A binder for this site on a DUF5615 domain-containing protein from Cyanophyceae had to accommodate mixed chemistry: a helix bearing nonpolar side chains among charged ones, with loops on either side. Burying nonpolar surface is favorable, but burying a charge without a partner is costly. All structures and binding changes described here were computed, not measured in the laboratory.

Target sequence: MRYLEPIALDTEEMFLSFMEFRVKAPLLSEADRSTLALARHRVLLCVSDDRRMIEVCEEYGIAYIRMLRLLSQMVQTGHRTVEEVIEMADTLVNERGKWIAQTILSSWKRSLHNF

Starting minibinder, 90 residues: DRAARTPRVEAEERREGERTITTVRVSVPTERLARRTRDLVARLNGEPVYTEGDKTTYVLARNMVIRERDGRWELTIELVDATDPALLFQ

A model of the two together, with the target as the first chain:
């Protein structure tokens, strides 16, 4: 059984992009497609580690950044401490399952101390 | 009523052997938007949609029907996807 969720797309063009992404990216979720449609039409930075989403961003010219890169930039700009972003990353991994390999996460944590 | 004017989409998947069939019901406030959606989806038919390693997923949209229902316009689409393009047409 599949539960239907309302989609809050503000314009016909965002809705049409949502439908386009449904066809072009059949493996993405409804939430991912809504994020891409919003980012496309409001010219927003899409934060994603999903290769499938990134490929859509590249095809459609949607600006994107990987989560760990964004967190690194927050340290580099002084918006957060190293300890704060490590805690944020650990929280996201626990809630997102296995999307970040442990070797990548460990290497990234070491890199934060080179600022 | 904003809820009455908001596009809505339902989808239901089923697996048939090596292919996935998704029935999509689109409910929109105008016939024009239903037709634009159908025409957009039709233009995307036959293109490869996703590649992971050496496997490519292909999608076919078929059985696209527009009906007026309760003051809204419903577009129903079957999306068939498979890594073997021959399976799209079964």
């Amino acid at each position: 059984m599949r539960y239907l969720e309302p989609i809050a797309l503000d314009t016909e063009e965002m809705f049409l992009s949502f439908m386009e992404f449904r066809v072009k990216a059949p493996l993405l979720s409804e939430a991912d497609r809504s994020t891409l449609a919003l980012a496309r039409h409001r010219v927003l930075l899409c934060v994603s580690d999903d290769r499938r989403m990134i490929e859509v961003c590249e095809e459609y010219g949607i600006a994107y950044i990987r989560m760990l890169r964004l967190l690194s930039q927050m340290v580099q700009t002084g918006h957060r401490t190293v300890e704060e972003v490590i805690e944020m990353a650990d929280t996201l991994v626990n809630e997102r399952g296995k999307w970040i390999a442990q070797t990548i996460l460990s290497s990234w944590k070491r890199s934060l101390h080179n600022f | 009523d904003r809820a009455a004017r908001t596009p809505r989409v339902e989808a239901e998947e089923r697996r048939e052997g090596e292919r996935t069939i998704t029935t999509v019901r689109v409910s929109v406030p105008t016939e024009r938007l239903a037709r634009r959606t159908r025409d957009l989806v039709a233009r995307l038919n036959g293109e490869p949609v996703y590649t992971e390693g050496d496997k490519t997923t292909y999608v076919l949209a078929r059985n696209m029907v527009i009906r007026e229902r309760d003051g809204r316009w419903e577009l129903t689409i079957e999306l068939v996807d498979a890594t073997d393009p021959a399976l799209l047409f079964q």

The starting design, the first baseline, laid its first helix and several strands against the target helix that includes E12 through K24. Each trial mutated the baseline, the best design up to that point.

The first trial, V9->K, replaced a first-strand valine that packed on target F15 and F18. One would expect this variant to bind more weakly than the baseline. No reliable pose emerged, perhaps because a charged amine suited that aromatic patch poorly.

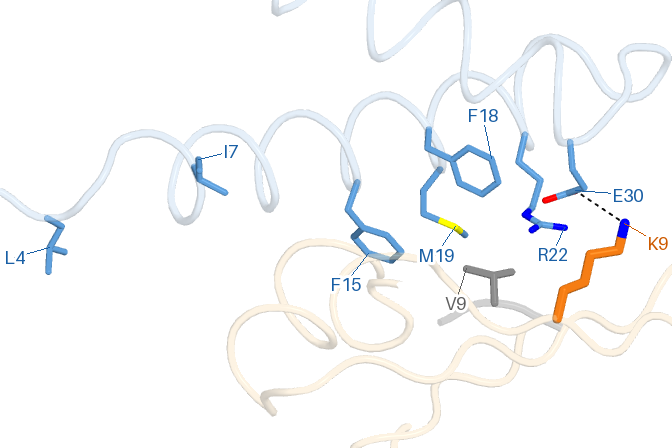
V9->K near target F15, F18 and M19, with the old side chain gray, the new one orange and target residues blue. The close-ups each come from a single predicted structure, whose polar contacts are dashed; only those that persist from model to model count as bonds in the text.

R36->Y/L40->S altered the binder's first helix, where R36 formed salt bridges with target E12 and E13, L40 touched target E20, and both packed on target L16. The predicted result was much worse, with no dependable pose. Losing charge pairing and nonpolar cover together offered a plausible cause.

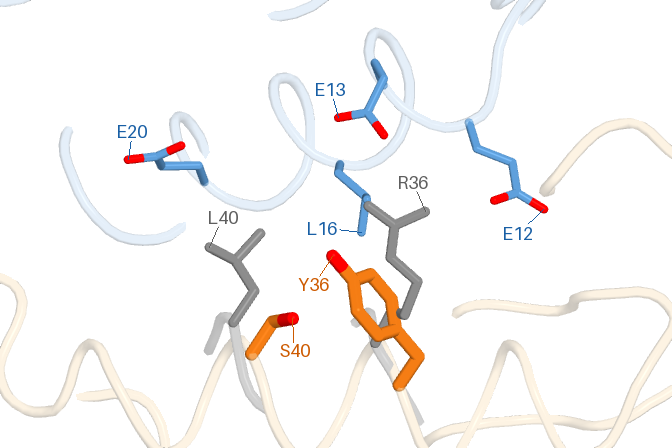
R36->Y/L40->S laid onto the baseline pose, beside target E12, E13, L16 and E20.

V9->Y/E10->M changed the valine on target F15 and F18 and the glutamate on target L4. The modelled consequence was a gain, and the pair became the baseline. Y9 packed on target I7, F18, M19 and E30, while M10 lay on target R2 and L4. Backbone hydrogen bonds joined binder Y9 to target E5 and binder P7 to target I7, and binder R8 settled on target L4 and E5, although binder V24 left target R22. The pair apparently helped fasten the target's N-terminal loop along the strand, but their shares could not be separated.

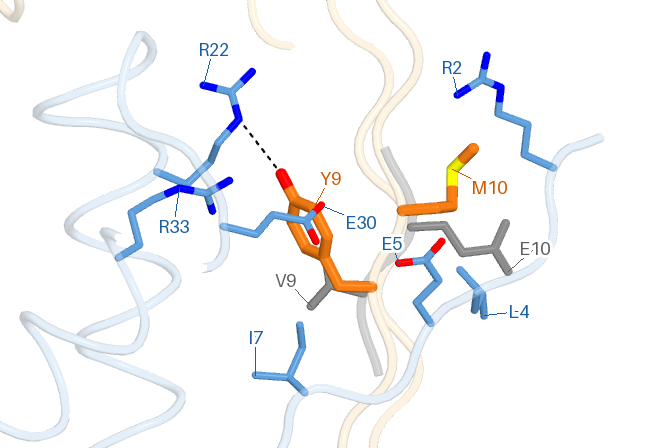
V9->Y/E10->M with target R2, L4, E5, I7, R22 and E30.

T6->V/Y9->F/L40->D changed a loop threonine on target P6, the tyrosine between target I7 and F18, and the leucine on target L16 and E20. Predicted affinity fell steeply, and the binder could not be placed with confidence. An aspartate near target E20 may have been repelled, so the tyrosine's lost hydroxyl could not be singled out.

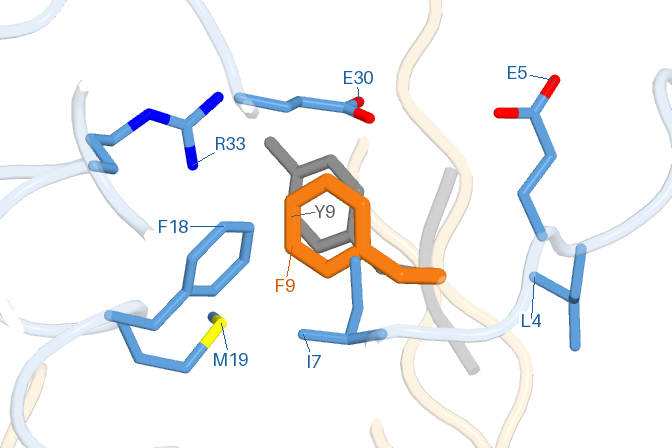
Y9->F laid onto the baseline pose, near target I7, F18, M19 and E30.

M10->W/V24->P replaced the methionine on target R2 and L4 and a second-strand valine that grazed target M19. Under these mutations, computed binding was worse. W10 only brushed target E5 and P6, P24 made no lasting contact, and the hydrogen bond from binder P7 to target I7 disappeared. The bulky indole may have displaced the target loop, or proline may have distorted its own strand.

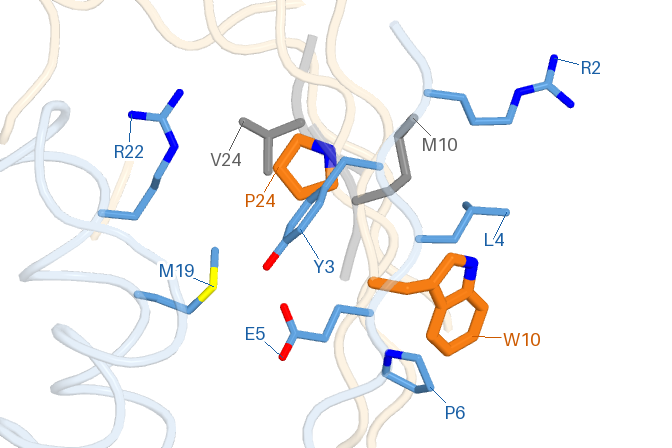
M10->W/V24->P with target R2, L4, E5, P6 and M19.

A11->S added a hydroxyl at a first-strand position without steady target contact. In the model, binding persisted essentially unchanged, and the baseline kept alanine. S11 hydrogen-bonded to target E30 and, through its backbone, to target R2. These bonds perhaps only repaid the cost of displacing water.

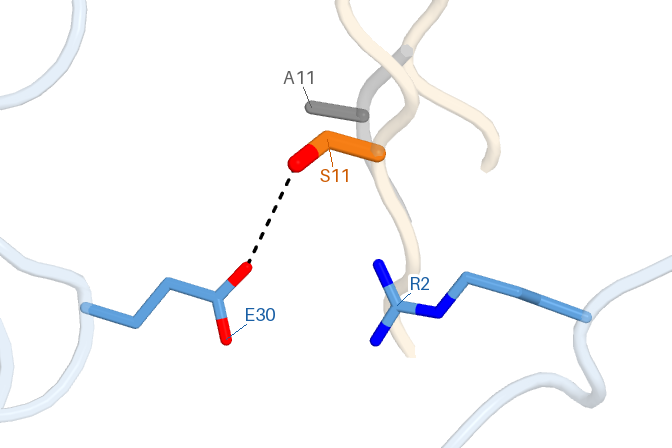
A11->S beside target R2 and E30.

R25->Q/R36->N/I77->R replaced an arginine on target L4, the arginine paired with target E12 and E13, and an isoleucine at the fringe of target M19. This variant would be expected to bind far more weakly. Its pose was unresolved. Lost salt bridges were again suspect, as was a new charge near the target methionine.

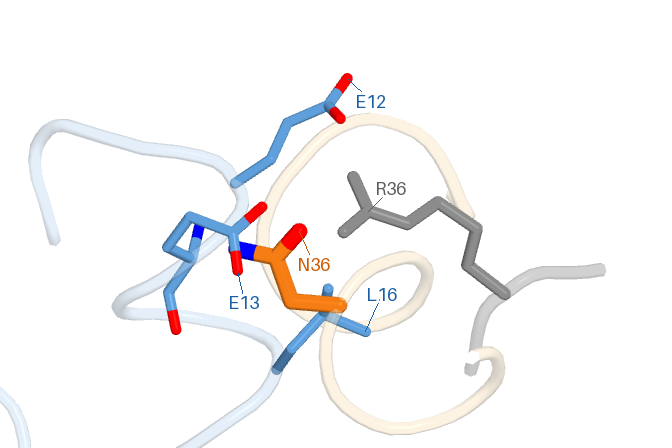
R36->N laid onto the baseline pose, facing target E12, E13 and L16.

L40->F enlarged the helix residue lying on target L16 and E20. In a word, the prediction was worse. F40 retained target E20 but lost L16, suggesting that the fit depended on leucine's branched shape as well as its hydrophobicity.

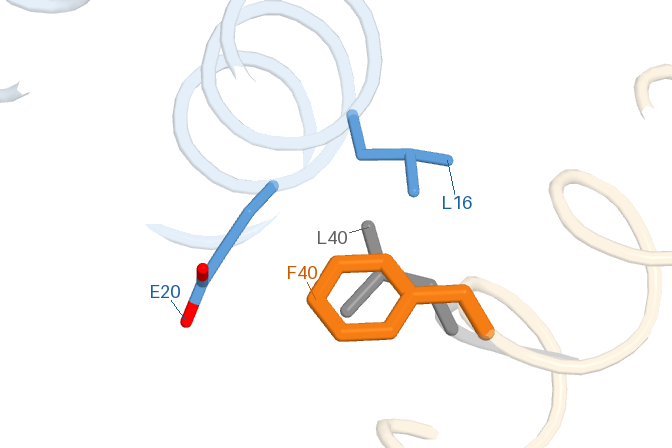
L40->F beside target L16 and E20.

Y9->V/M10->Q/T37->V changed the strand pair holding the target's N-terminal loop and a helix threonine on target F15 and M19. The computed consequence was a loss. V37 kept the threonine's partners, V9 returned to target F15 and F18, and Q10 touched target Y3. The backbone bonds to target E5 and I7 vanished, which probably outweighed a new salt bridge between binder E13 and target R2.

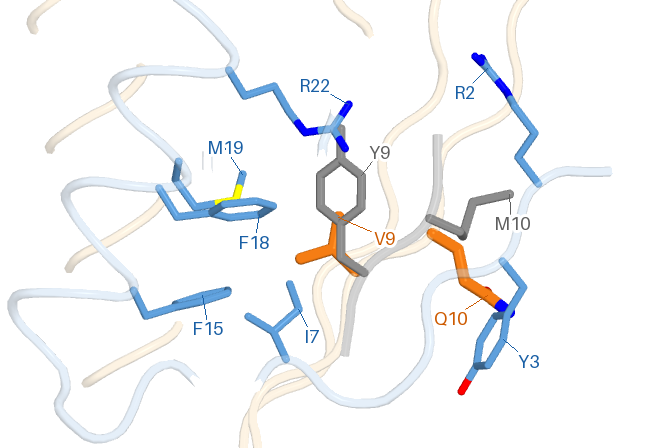
Y9->V/M10->Q with target Y3, I7, F15 and F18.

L33->H mutated a helix leucine packed on target E12, F15 and L16. Predicted affinity dropped sharply, and no credible pose remained. A polar imidazole was presumably a poor substitute against the target's phenylalanine and leucine.

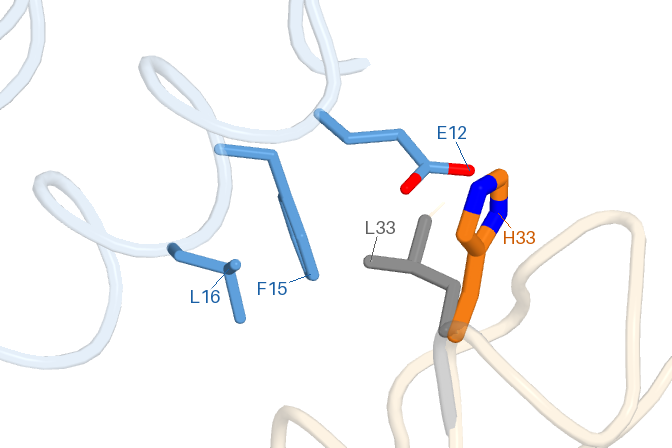
L33->H laid onto the baseline pose, against target E12, F15 and L16.

R25->Y replaced the second-strand arginine resting on target L4. With this mutation, modelled binding was better, and it joined the baseline. Y25 packed on target R2 and L4 and hydrogen-bonded to that arginine. Salt bridges appeared from binder E12 to target R2 and from binder E47 to target K24, while binder T37 left target F15. Exchanging a positive charge for a polar aromatic ring likely made the surface more hospitable to target R2.

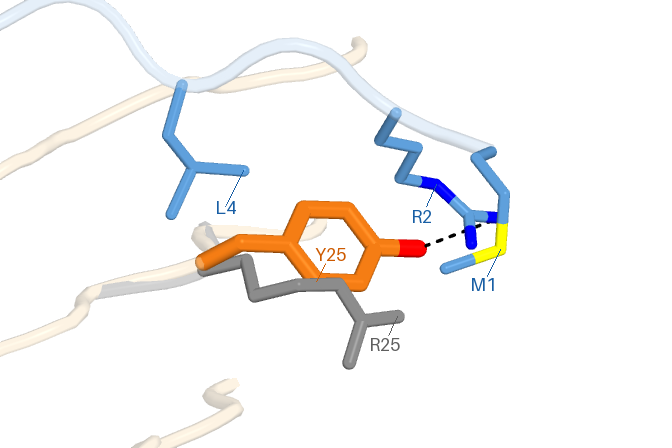
R25->Y beside target M1, R2 and L4.

R8->Y/Y9->K/E12->A changed the binder's first strand. R8 had hydrogen-bonded to the backbone of target L4 and packed on target L4, E5 and P6; Y9 had lain between target I7 and F18; and binder E12 had paired with target R2. The calculations indicated that binding deteriorated severely, leaving no trustworthy pose. Any of these mutations could have loosened the target loop.

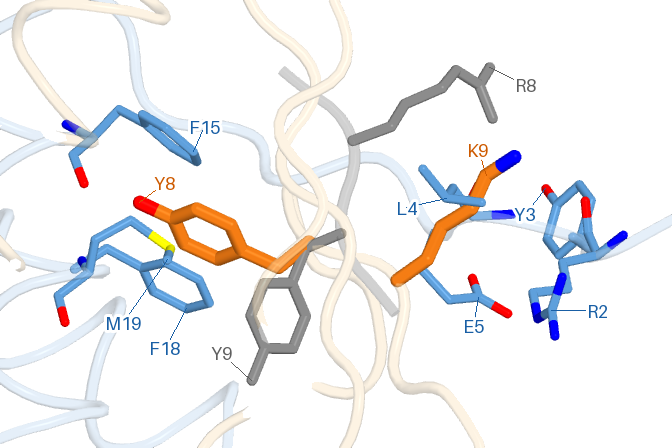
R8->Y/Y9->K laid onto the baseline pose, near target L4, E5, F18 and M19.

R8->F changed only the arginine running along target L4, E5 and P6. Much weaker binding would be expected here than for the baseline. F8 scarcely reached target L4, and binder Y25 lost target R2 and L4. Arginine's reach and hydrogen bonding seemed to position the loop for other binder residues, a role the ring did not fill.

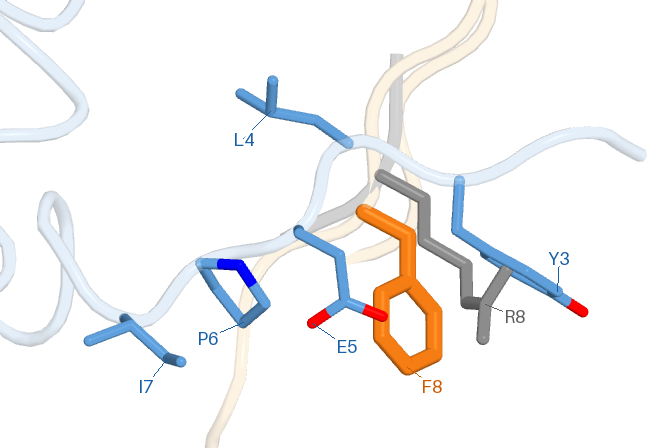
R8->F alongside target Y3 through I7.

Y25->L/R36->Q/L44->K replaced the tyrosine on target R2 and L4, the arginine on target E12 and E13, and a helix leucine on target E20, V23 and K24. The forecast was far worse, without a well-defined pose. Polar contacts were removed and a lysine was placed near target K24, though no single cause could be assigned.

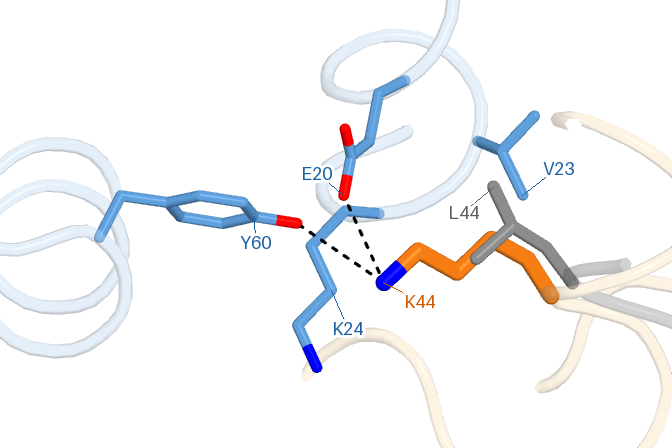
L44->K near target E20, V23 and K24.

P7->K/R32->N/L79->Y changed a loop proline on target I7 and F15, a helix arginine paired with target E12, and a sixth-strand leucine on target R22. The predicted effect was a loss. K7 kept the proline's contacts and added a hydrogen bond to the backbone of target D10, and Y79 still packed on target R22. However, N32 had no stable partner, and binder E12 and Y25 lost their polar bonds to target R2. Those losses probably exceeded the gain.

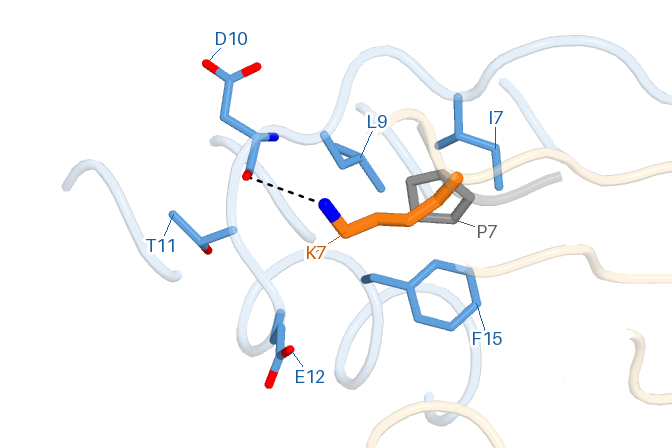
P7->K with target I7, D10, E12 and F15.

P7->E/Y9->I replaced the residues whose backbones bonded to target I7 and E5, respectively. Predicted affinity declined greatly. E7 touched target F15, and I9 packed on target F15, F18 and M19, but both backbone bonds disappeared, along with binder R8's hold on target L4 and E5. Packing on the target helix apparently could not compensate for releasing the loop.

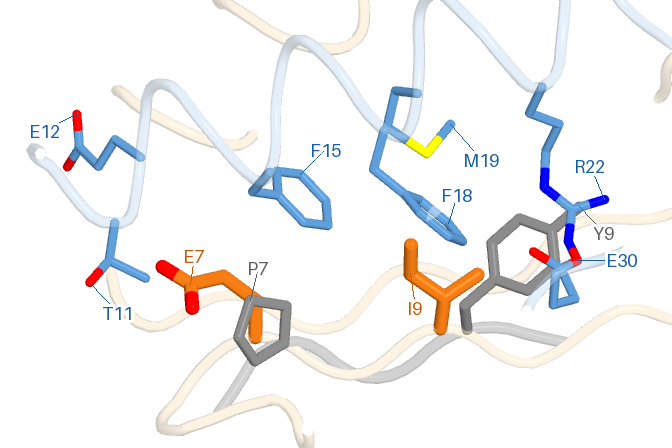
P7->E/Y9->I near target F15, F18 and M19.

Y9->K alone exchanged the ring that packed on target I7, F18, M19 and E30. Under this mutation, computed binding was far worse, and no convincing pose was found. Even with target E30 nearby, lysine seemed unsuited to these largely nonpolar surroundings, as in the first trial.

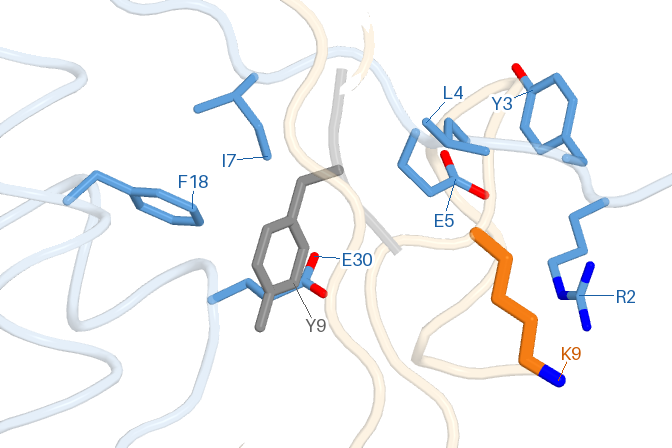
Y9->K laid onto the baseline pose, near target I7, F18 and E30.

R8->W/T22->Q/V26->M replaced the arginine on the target loop, a threonine hydrogen-bonded to target R22, and a valine on target F15 and M19. Binding deteriorated drastically in the model, which gave no secure pose. This agreed with the other aromatic substitutions at binder position 8, although the accompanying mutations may have contributed.

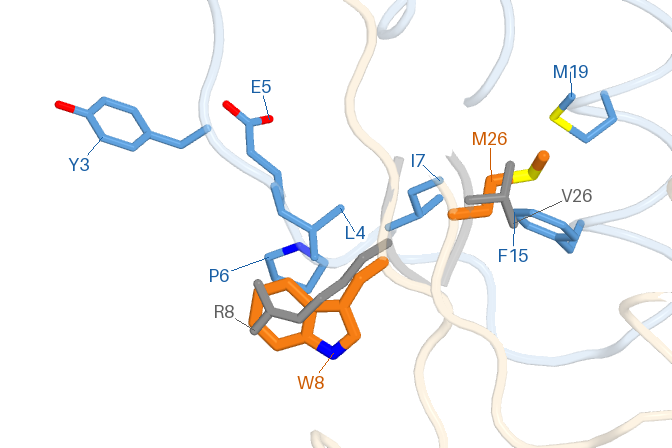
R8->W/V26->M near target L4, E5, P6, F15 and M19.

E13->P/L60->A/D81->Y changed two strand residues without persistent target contacts and a sixth-strand aspartate that skimmed target P26. One would expect tighter binding from this variant, which became the baseline. P13 and A60 stayed clear of the target, while Y81 packed on target P26 and hydrogen-bonded to target R22 and to the backbone of R22 and V23. Binder Y9 gained target R22, and binder V59 and L79 gained target V23, whereas binder T22, E47 and V49 lost contacts with target R22, K24 and P26, respectively. Tyrosine's engagement of the end of the target helix was the likeliest explanation, but it was never tested alone.

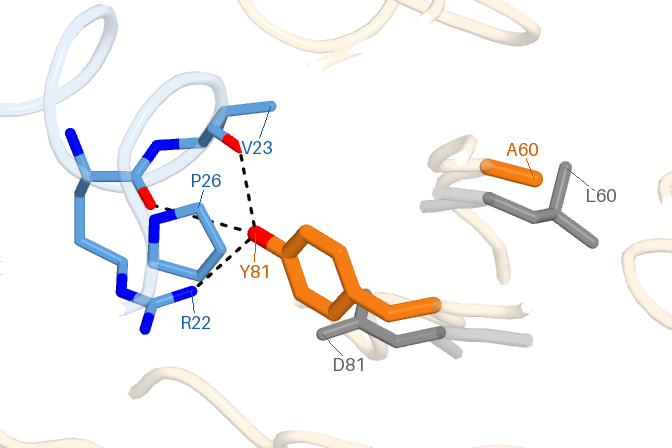
D81->Y/L60->A with target R22, V23 and P26.

The best design overall carried V9->Y/E10->M/E13->P/R25->Y/L60->A/D81->Y. It was predicted to bind far better than the start, with a confidently modelled interface.

Final sequence: DRAARTPRYMAEPRREGERTITTVYVSVPTERLARRTRDLVARLNGEPVYTEGDKTTYVAARNMVIRERDGRWELTIELVYATDPALLFQ

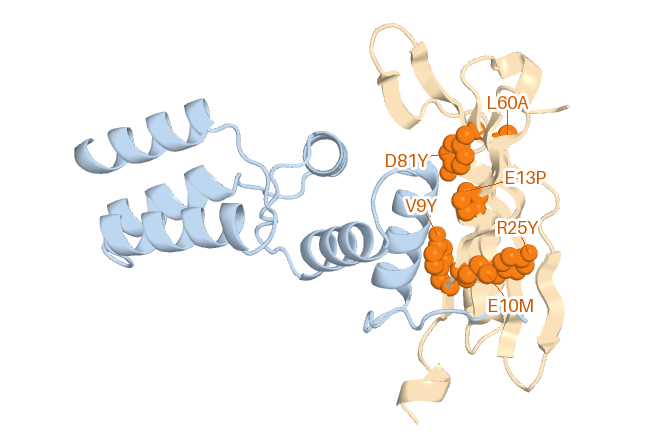
The final complex, with the target pale blue, the binder pale orange and side chains differing from the start as orange spheres.

Along the target's N-terminal loop, the predictions favored backbone pairing through binder P7 and Y9, supported by arginine at binder position 8. Tyrosine at 9 bridged that loop and the target helix, while binder M10, E12 and Y25 surrounded target R2 with packing, opposite charge and hydrogen bonding.

On the target helix, they favored aliphatic side chains, notably binder L33 and L40, over the patch formed by target F15 and L16. Binder R32 and R36 supplied positive charge for the neighboring glutamates, and binder L44 and Y81 covered the far end around target V23, although these preferences rested on combined mutations.

The predictions disfavored aromatic rings at binder position 8, lysine at 9, histidine at 33 and phenylalanine at 40. Overall, they favored a binder that held the target's loop and helix together, with closely fitted nonpolar side chains bordered by matching polar groups.